Our target is an ester cyclase from Actinoplanes. The site we are looking at brings together helices, strands and loops, with hydrophobic side chains lying among polar and charged ones. The binder is a nanobody.

Here is the target: MSIEAFTQLFDEVFTKGDLDAADRLVAAEIVDHQFAPDGSPGRVLTREQFKQFVRMLRAGLPDLRYSVEDATQDGDKVWIRVRARGTDTGTGQFGHPPTGRPVSIDVIDVARFVDGRMVEHWGVPDRFSVLQQVGHHA

And here is the starting design: QVQLVESGGGLVQAEGSLRLSCLVSGDFFFMASAGWYRQAPGKQREFVARIGMFDDIYYADSVRGRFTISKDNSKKTLYLQMGSLQPEDTAVYYCRLDLEETYWGQGTQVTVSS

Predicted starting complex, target first:
């Protein structure tokens, strides 16, 4: 049940850009630990802020797509490994100008679900590989 | 609607210092890639410094070691600390924010006299 919901989030919202699907799959507010890199408690995001993050990613990689590689559920948490793919042809979010180079990385995500909606999220994208693949790192 | 307001520009003597600020409206600053660009009269706008979405920091070679970019997510403010200023640093400095599209501020003038 929750594995399917998390898979739909990657397929419908991130890959297909159907942001209205987040109304079904994401709670009105979530706690997102991916946006608290200074060791503070996870950041509270509204559903609209979550949608804006998806818009930002897709603006940087207009052909952004995910494939689910592995998933497991333990209680109310789903642990998923996805492969994120795209081409650096958008806004140049990894360095300006955009390089036109392909990106392919593993992302480990954990989400807690209540009544089929995500309420809490942890994410660990392979940031070093993205920067290496696009070639803008100093 | 995202708006960027730069401040902190002015006239300064060579070898002096200035601190620029860019106040960002809206609730998305913490996830944005943000940076500074500058434009001297008759020249193209050029890159100065940037904090990327992974908090990675980049500088143009001409300012490396003299300028420091930073941000404060709680104040929704991007900063540029400029030291060892030279006349060739004279320009309008623009704040840039990258979200679903690129947003620019209106700019703040920095004039470095000899």
């Amino acid at each position: 049940m929750s594995i399917e919901a998390f898979t739909q989030l990657f397929d419908e919202v991130f890959t297909k850009g159907d942001l209205d699907a987040a109304d079904r799959l994401v709670a009105a507010e979530i706690v997102d630990h991916q946006f608290a890199p200074d060791g503070s408690p996870g950041r509270v995001l509204t559903r609209e802020q979550f949608k804006q993050f998806v818009r930002m990613l897709r603006a940087g990689l207009p052909d952004l797509r995910y494939s689910v590689e592995d998933a497991t559920q333990d209680g109310d948490k789903v642990w998923i490994r996805v492969r994120a793919r795209g081409t650096d042809t958008g806004t140049g979010q990894f360095g300006h100008p955009p390089t036109g180079r392909p990106v392919s990385i593993d992302v480990i995500d954990v989400a807690r679900f209540v009544d089929g909606r995500m309420v809490e999220h942890w994410g660990v994208p392979d940031r070093f590989s993205v920067l290496q693949q696009v070639g803008h790192h100093a | 609607q995202v708006q960027l307001v730069e401040s902190g520009g002015g006239l300064v003597q060579a070898e002096g210092s200035l601190r620029l600020s860019c106040l960002v409206s809206g609730d998305f600053f913490f996830m944005a890639s943000a940076g500074w660009y500058r434009q001297a009269p008759g020249k193209q706008r050029e890159f100065v410094a940037r904090i990327g979405m992974f908090d990675d920091i980049y500088y143009a070679d001409s300012v490396r070691g003299r300028f420091t970019i930073s941000k404060d997510n709680s104040k929704k403010t991007l900063y540029l600390q400029m030291g060892s200023l030279q006349p060739e640093d004279t320009a309008v400095y623009y704040c840039r924010l990258d979200l679903e599209e690129t947003y620019w501020g209106q700019g703040t003038q920095v004039t470095v006299s000899s």

Numbering runs sequentially along each chain, without an antibody scheme. Every structure and effect we discuss comes from computation, and none has been confirmed by experiment. Each step mutates the parent sequence, meaning the best design so far.

## Step 1: S33E/D56E/L99D

We begin with three binder residues that do little. S33, in CDR1, grazes target Q93; D56, in CDR2, has no steady partner; L99, in CDR3, brushes target Q52, M56, A59 and T91.

The variant's predicted interaction gains strength, and it becomes the parent sequence. E33 and E56 both form salt bridges with target R127, while D99 rests against target M56. Pairing that arginine with acids probably helps, though the three mutations share the credit.

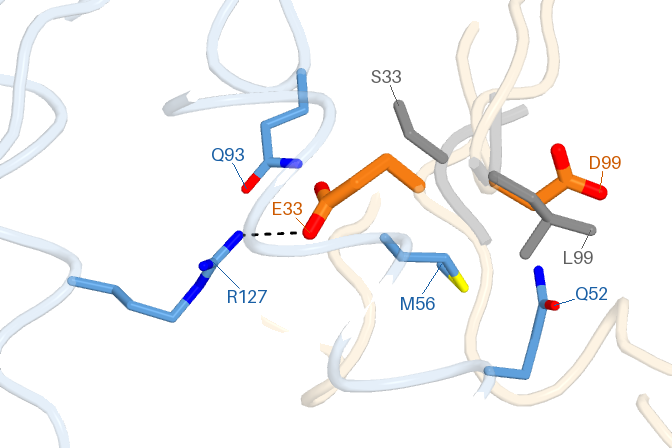
L99D and S33E near target Q52, M56, Q93 and R127, with old side chains gray, new ones orange and target residues blue. In every panel, a dashed line is a polar contact in that particular model; the description keeps to bonds found in a majority of the models.

## Step 2: F28T/Y58L/E100Q

In the parent sequence, F28 lies against target Q49 and Q52, Y58 meets target H137, and E100 forms a salt bridge with target R55.

Basically, these mutations push predicted binding downward. T28 only skims Q52, L58 moves to target H136, and Q100 still touches R55 but cannot pair charges with it. The missing salt bridge is one plausible cause.

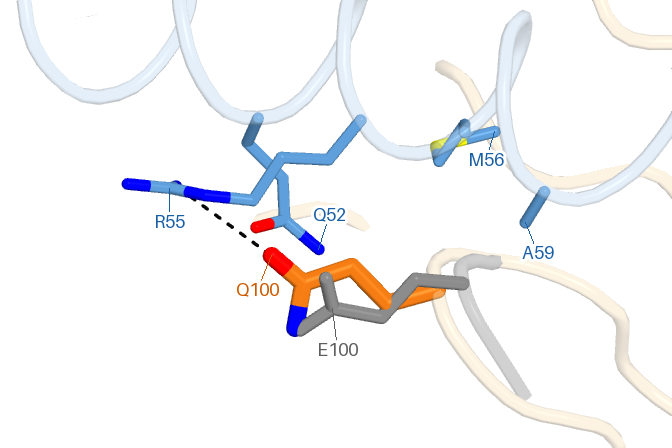
E100Q beside target Q52, R55, M56 and A59.

## Step 3: M31F/E33N

Now consider CDR1, where M31 nestles among target F35, Q49, Q52, F53 and M56, and E33 pairs with target R127.

Upon M31F/E33N, the complex is predicted to form far less readily. F31 keeps most of those neighbors, and N33 trades the salt bridge for a hydrogen bond to the backbone of target Q93. The cost may come from the lost charge, from a rigid ring replacing flexible methionine, or both.

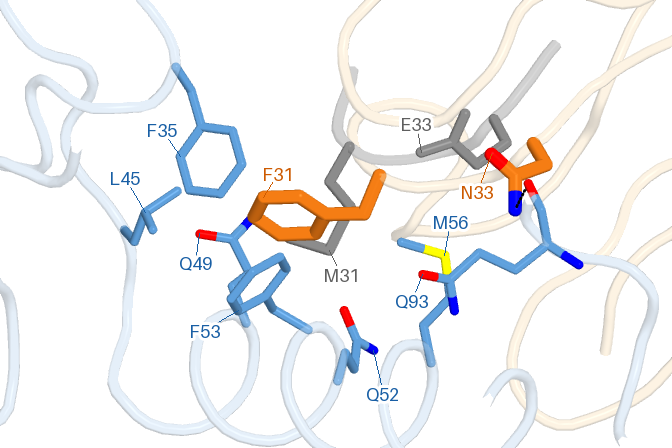
M31F and E33N among target F35, F53, M56 and Q93.

## Step 4: E56T

Here we change only binder E56, which lies along target R127 and forms a salt bridge with it.

The modelled interaction loses strength against the parent sequence. T56 hardly reaches target R127 or L131. Threonine is short and neutral, so this single mutation suggests that the charge pair contributes.

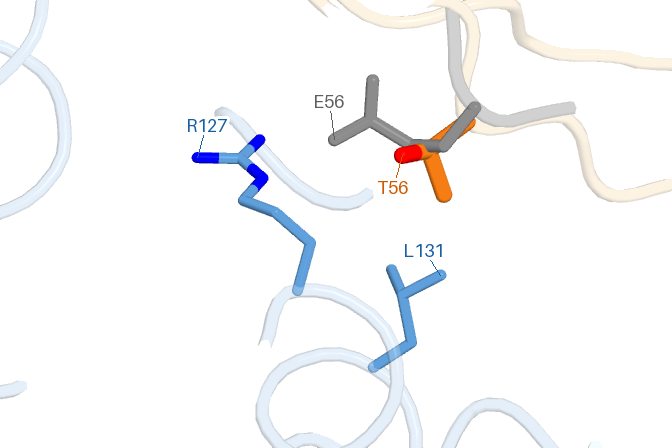
E56T with target R127 and L131.

## Step 5: F28W/F54H

Next, two binder rings change. F28 contacts target Q49 and Q52, while F54, in CDR2, sits in a pocket of target Q34, F35, F53, P125 and R127.

The pair pushes computed binding downward. W28 finds no lasting contact, and binder F29 takes over its partners. H54 retains only Q34 and F35, perhaps because a smaller, more polar ring fills this largely hydrophobic pocket poorly.

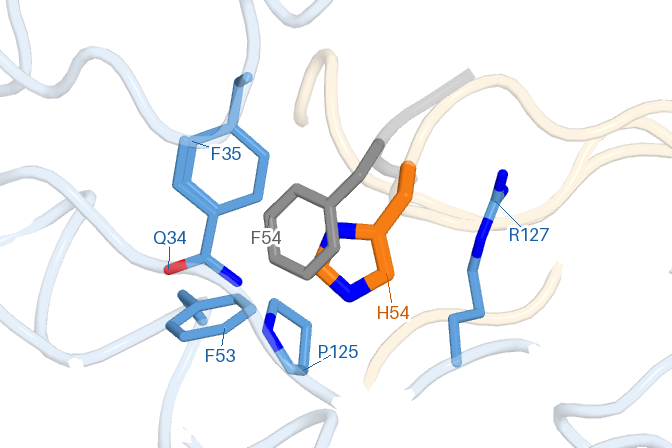
F54H amid target Q34, F35, F53, P125 and R127.

## Step 6: F54M/Y58R/E100Y

This step replaces binder F54 in that pocket, Y58 beside target H137, and E100 opposite target R55.

With these mutations, the modelled complex forms far less readily. The nanobody cannot be placed reliably, so we have no new contacts to read. Removing a well-surrounded ring and a salt bridge together may simply cost too much.

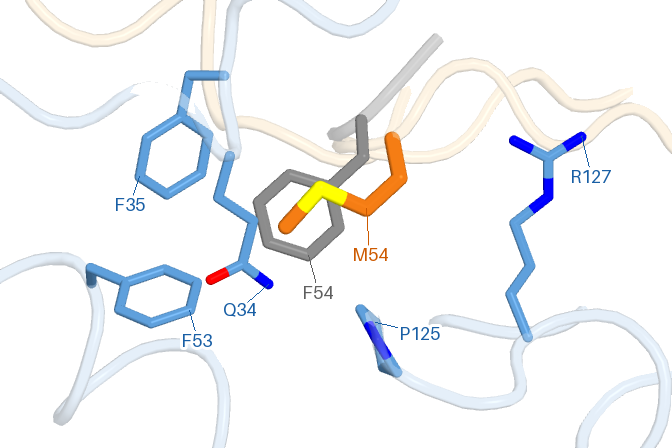
F54M with target Q34, F35, F53, P125 and R127.

## Step 7: F54Y/D55Y/Y58D

All three mutations fall in CDR2, where F54 occupies the pocket, D55 touches target P37, and Y58 touches target H137.

The predicted interaction is weaker than that of the parent sequence. Y54 hydrogen-bonds to target Q34 but lets go of target F35 and F53. Y55 stays on P37, and D58 merely brushes target H96. The added hydroxyl at 54 may draw the ring away from its aromatic partners.

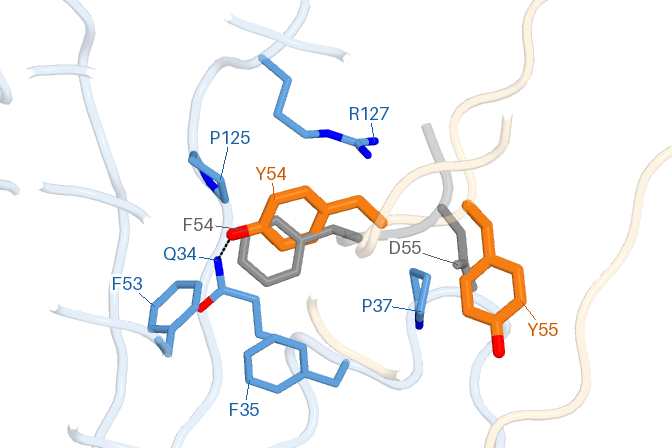
F54Y and D55Y near target Q34, F35, P37 and F53.

## Step 8: F28A/Y58F

We return to binder F28, against target Q49 and Q52, and binder Y58, against target H137.

F28A/Y58F pushes predicted binding upward, and we carry both mutations forward. A28 still touches Q52, so a large ring appears unnecessary there. F58 now meets target F94 and A138. Shedding the hydroxyl may suit those nonpolar neighbors, although either mutation could be responsible.

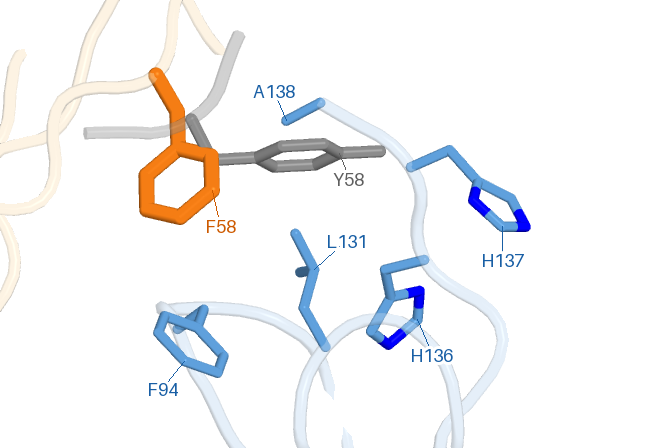
Y58F with target F94, L131, H136, H137 and A138.

## Step 9: E33N/M53N/E56P

At this point, binder E33 and E56 both pair with target R127, and binder M53 leans on target L57.

After these mutations, the complex is expected to form far less readily, and no trustworthy arrangement emerges. Losing both acids is a likely reason, but asparagine also replaces a hydrophobic side chain at 53, and proline may distort CDR2.

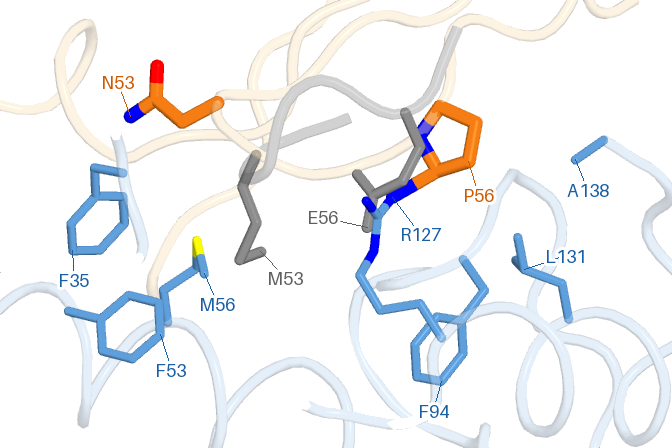
M53N and E56P with target F35, F53, M56, F94 and R127.

## Step 10: R96T

Binder R96, at the base of CDR3, makes only glancing contact with target G95.

The variant's computed interaction gains strength, giving us a new parent sequence. T96 itself has no steady target contact. Elsewhere, framework Y37 now touches target H96 and hydrogen-bonds to its backbone, binder E33 reaches target Q93, and binder F58 leaves target F94 and A138. The benefit looks indirect: removing a long, charged side chain may let the target loop settle closer.

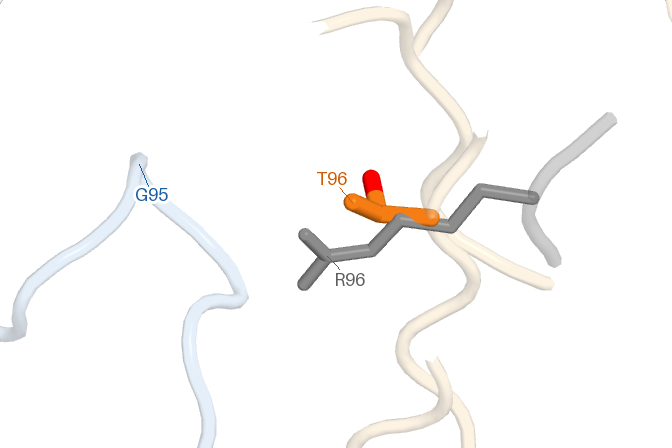
R96T beside target G95.

## Step 11: E56G/D99I

Going in, binder E56 holds its salt bridge to target R127, and binder D99 rests on target M56.

Together, the mutations push modelled binding downward. I99 contacts target Q52 and M56, but G56 makes only faint contacts and the nanobody shifts. Binder E33 also loses its salt bridge, and Y37 its hydrogen bond. The acid at 56 may help hold the whole orientation, though I99 could contribute to the shift.

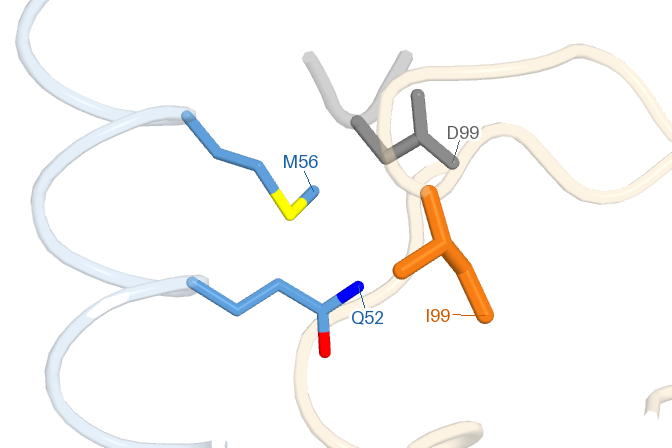
D99I with target Q52 and M56.

## Step 12: R50I

Binder R50, in CDR2, donates a hydrogen bond to the backbone of target Q93.

Upon R50I, the predicted complex forms far less readily. I50 just grazes target F94 and G95, and binder D98 loses its hold on target G92. Exposed loop backbone offers carbonyl oxygens, and isoleucine has neither arginine's reach nor its donor groups, which probably explains the drop.

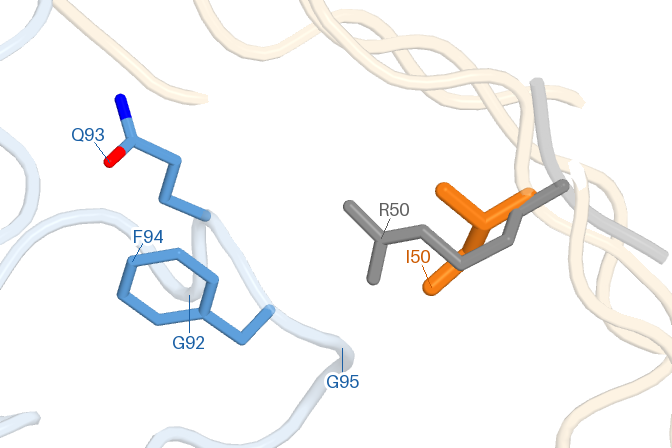
R50I along target G92, Q93, F94 and G95.

## Step 13: F58L/D98R/D99N

Binder F58 now lies on target L131. In CDR3, D98 hydrogen-bonds to target H96 and the backbone of G92, while D99 touches target M56.

The predicted interaction loses a great deal of strength, leaving no dependable model of the contacts. One suspect is D98R, which reverses a charge and adds bulk beside the target loop, but we cannot separate it from its companions.

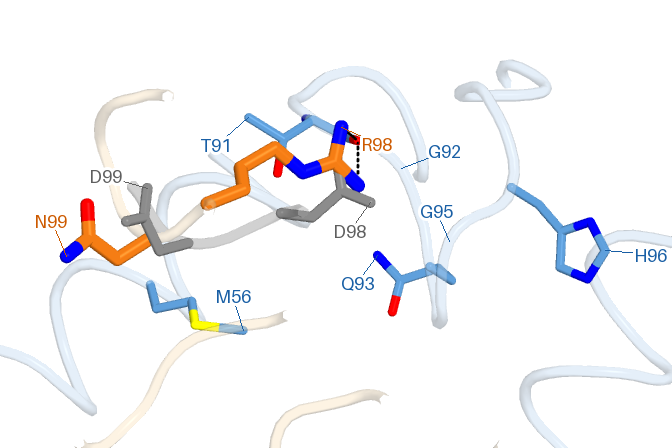
D98R and D99N with target M56, G92, Q93 and H96.

## Step 14: E56R

Here we reverse the charge of binder E56, a salt-bridge partner of target R127.

Basically, E56R pushes expected binding sharply downward. No reliable placement is found, so the explanation is an inference: the new arginine would face another positive charge, turning attraction into repulsion. That fits the smaller loss with neutral threonine.

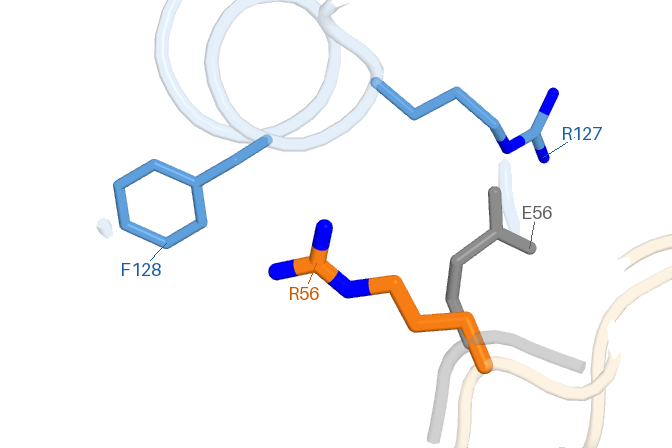
E56R with target R127 and F128.

## Step 15: A28L/F54Y/F58Y

In the parent sequence, A28 touches target Q52, F54 fills its pocket, and F58 contacts target L131.

With this trio, the computed complex forms far less readily. L28 adds target Q49, and Y58 keeps L131. Y54 again hydrogen-bonds to target Q34, this time giving up target F53 and P125. Tyrosine seems to fit the pocket less well, although it is never tested alone.

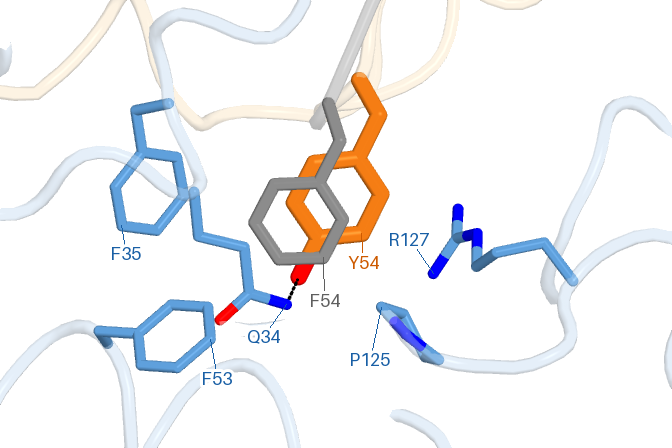
F54Y among target Q34, F35, F53, P125 and R127.

## Step 16: E56D

This mutation shortens binder E56 by one carbon while keeping its charge opposite target R127.

The predicted interaction keeps about the same strength, and the parent sequence stays as it is. D56 makes the same salt bridge, suggesting that charge matters more than length in this setting. Binder D98 releases target G92 without evident cost, so that contact alone is unlikely to explain the drops in steps 12 and 15.

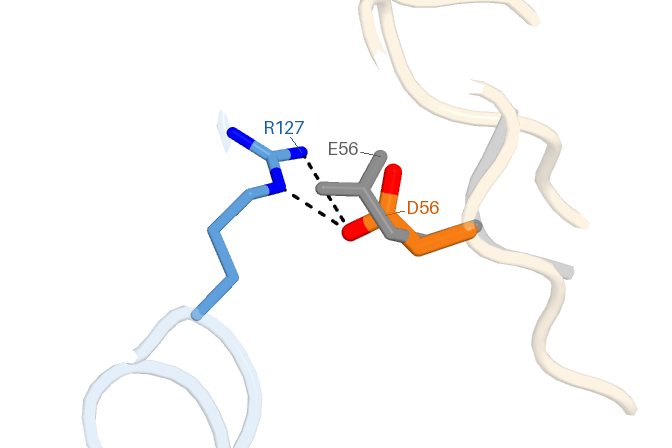
E56D beside target R127.

## What the target wants

The best design carries F28A/S33E/D56E/Y58F/R96T/L99D, from steps 1, 8 and 10. It is predicted to bind far better than the start, with a confidently modelled interface.

Here is its sequence: QVQLVESGGGLVQAEGSLRLSCLVSGDAFFMAEAGWYRQAPGKQREFVARIGMFDEIFYADSVRGRFTISKDNSKKTLYLQMGSLQPEDTAVYYCTLDDEETYWGQGTQVTVSS

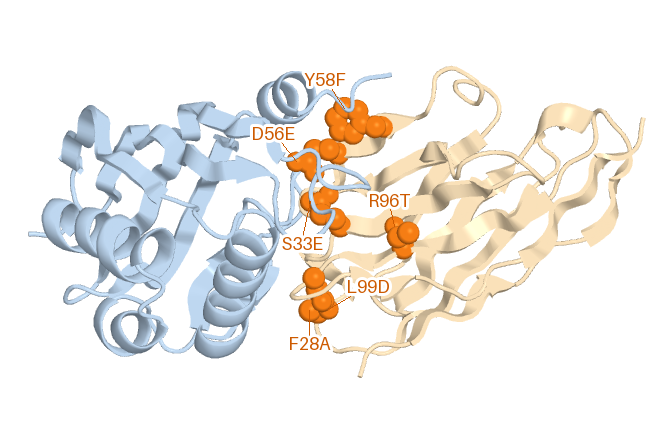
The whole final complex, with the target pale blue, the binder pale orange and side chains that differ from the start as orange spheres.

So what do the predictions favor? First, acids facing the target's arginines: binder E33 and either glutamate or aspartate at 56 for R127, and binder E100 for R55. The evidence is cleanest at 56.

Second, they favor hydrophobic side chains that fit closely. Binder F30, M31, M53 and F54 cover the patch around target F35 and F53, and every variant replacing F54 fares worse, though always alongside other mutations. Alanine suffices at binder position 28, in company with phenylalanine at 58.

Third, they favor hydrogen-bonding partners for the target loop from G92 to H96, supplied by binder R50, Y37, D98 and T102, with threonine preferred over arginine at binder position 96.

They argue against putting positive charge opposite target R127, adding polarity to the ring at binder position 54, and swapping binder R50 for a shorter, nonpolar side chain.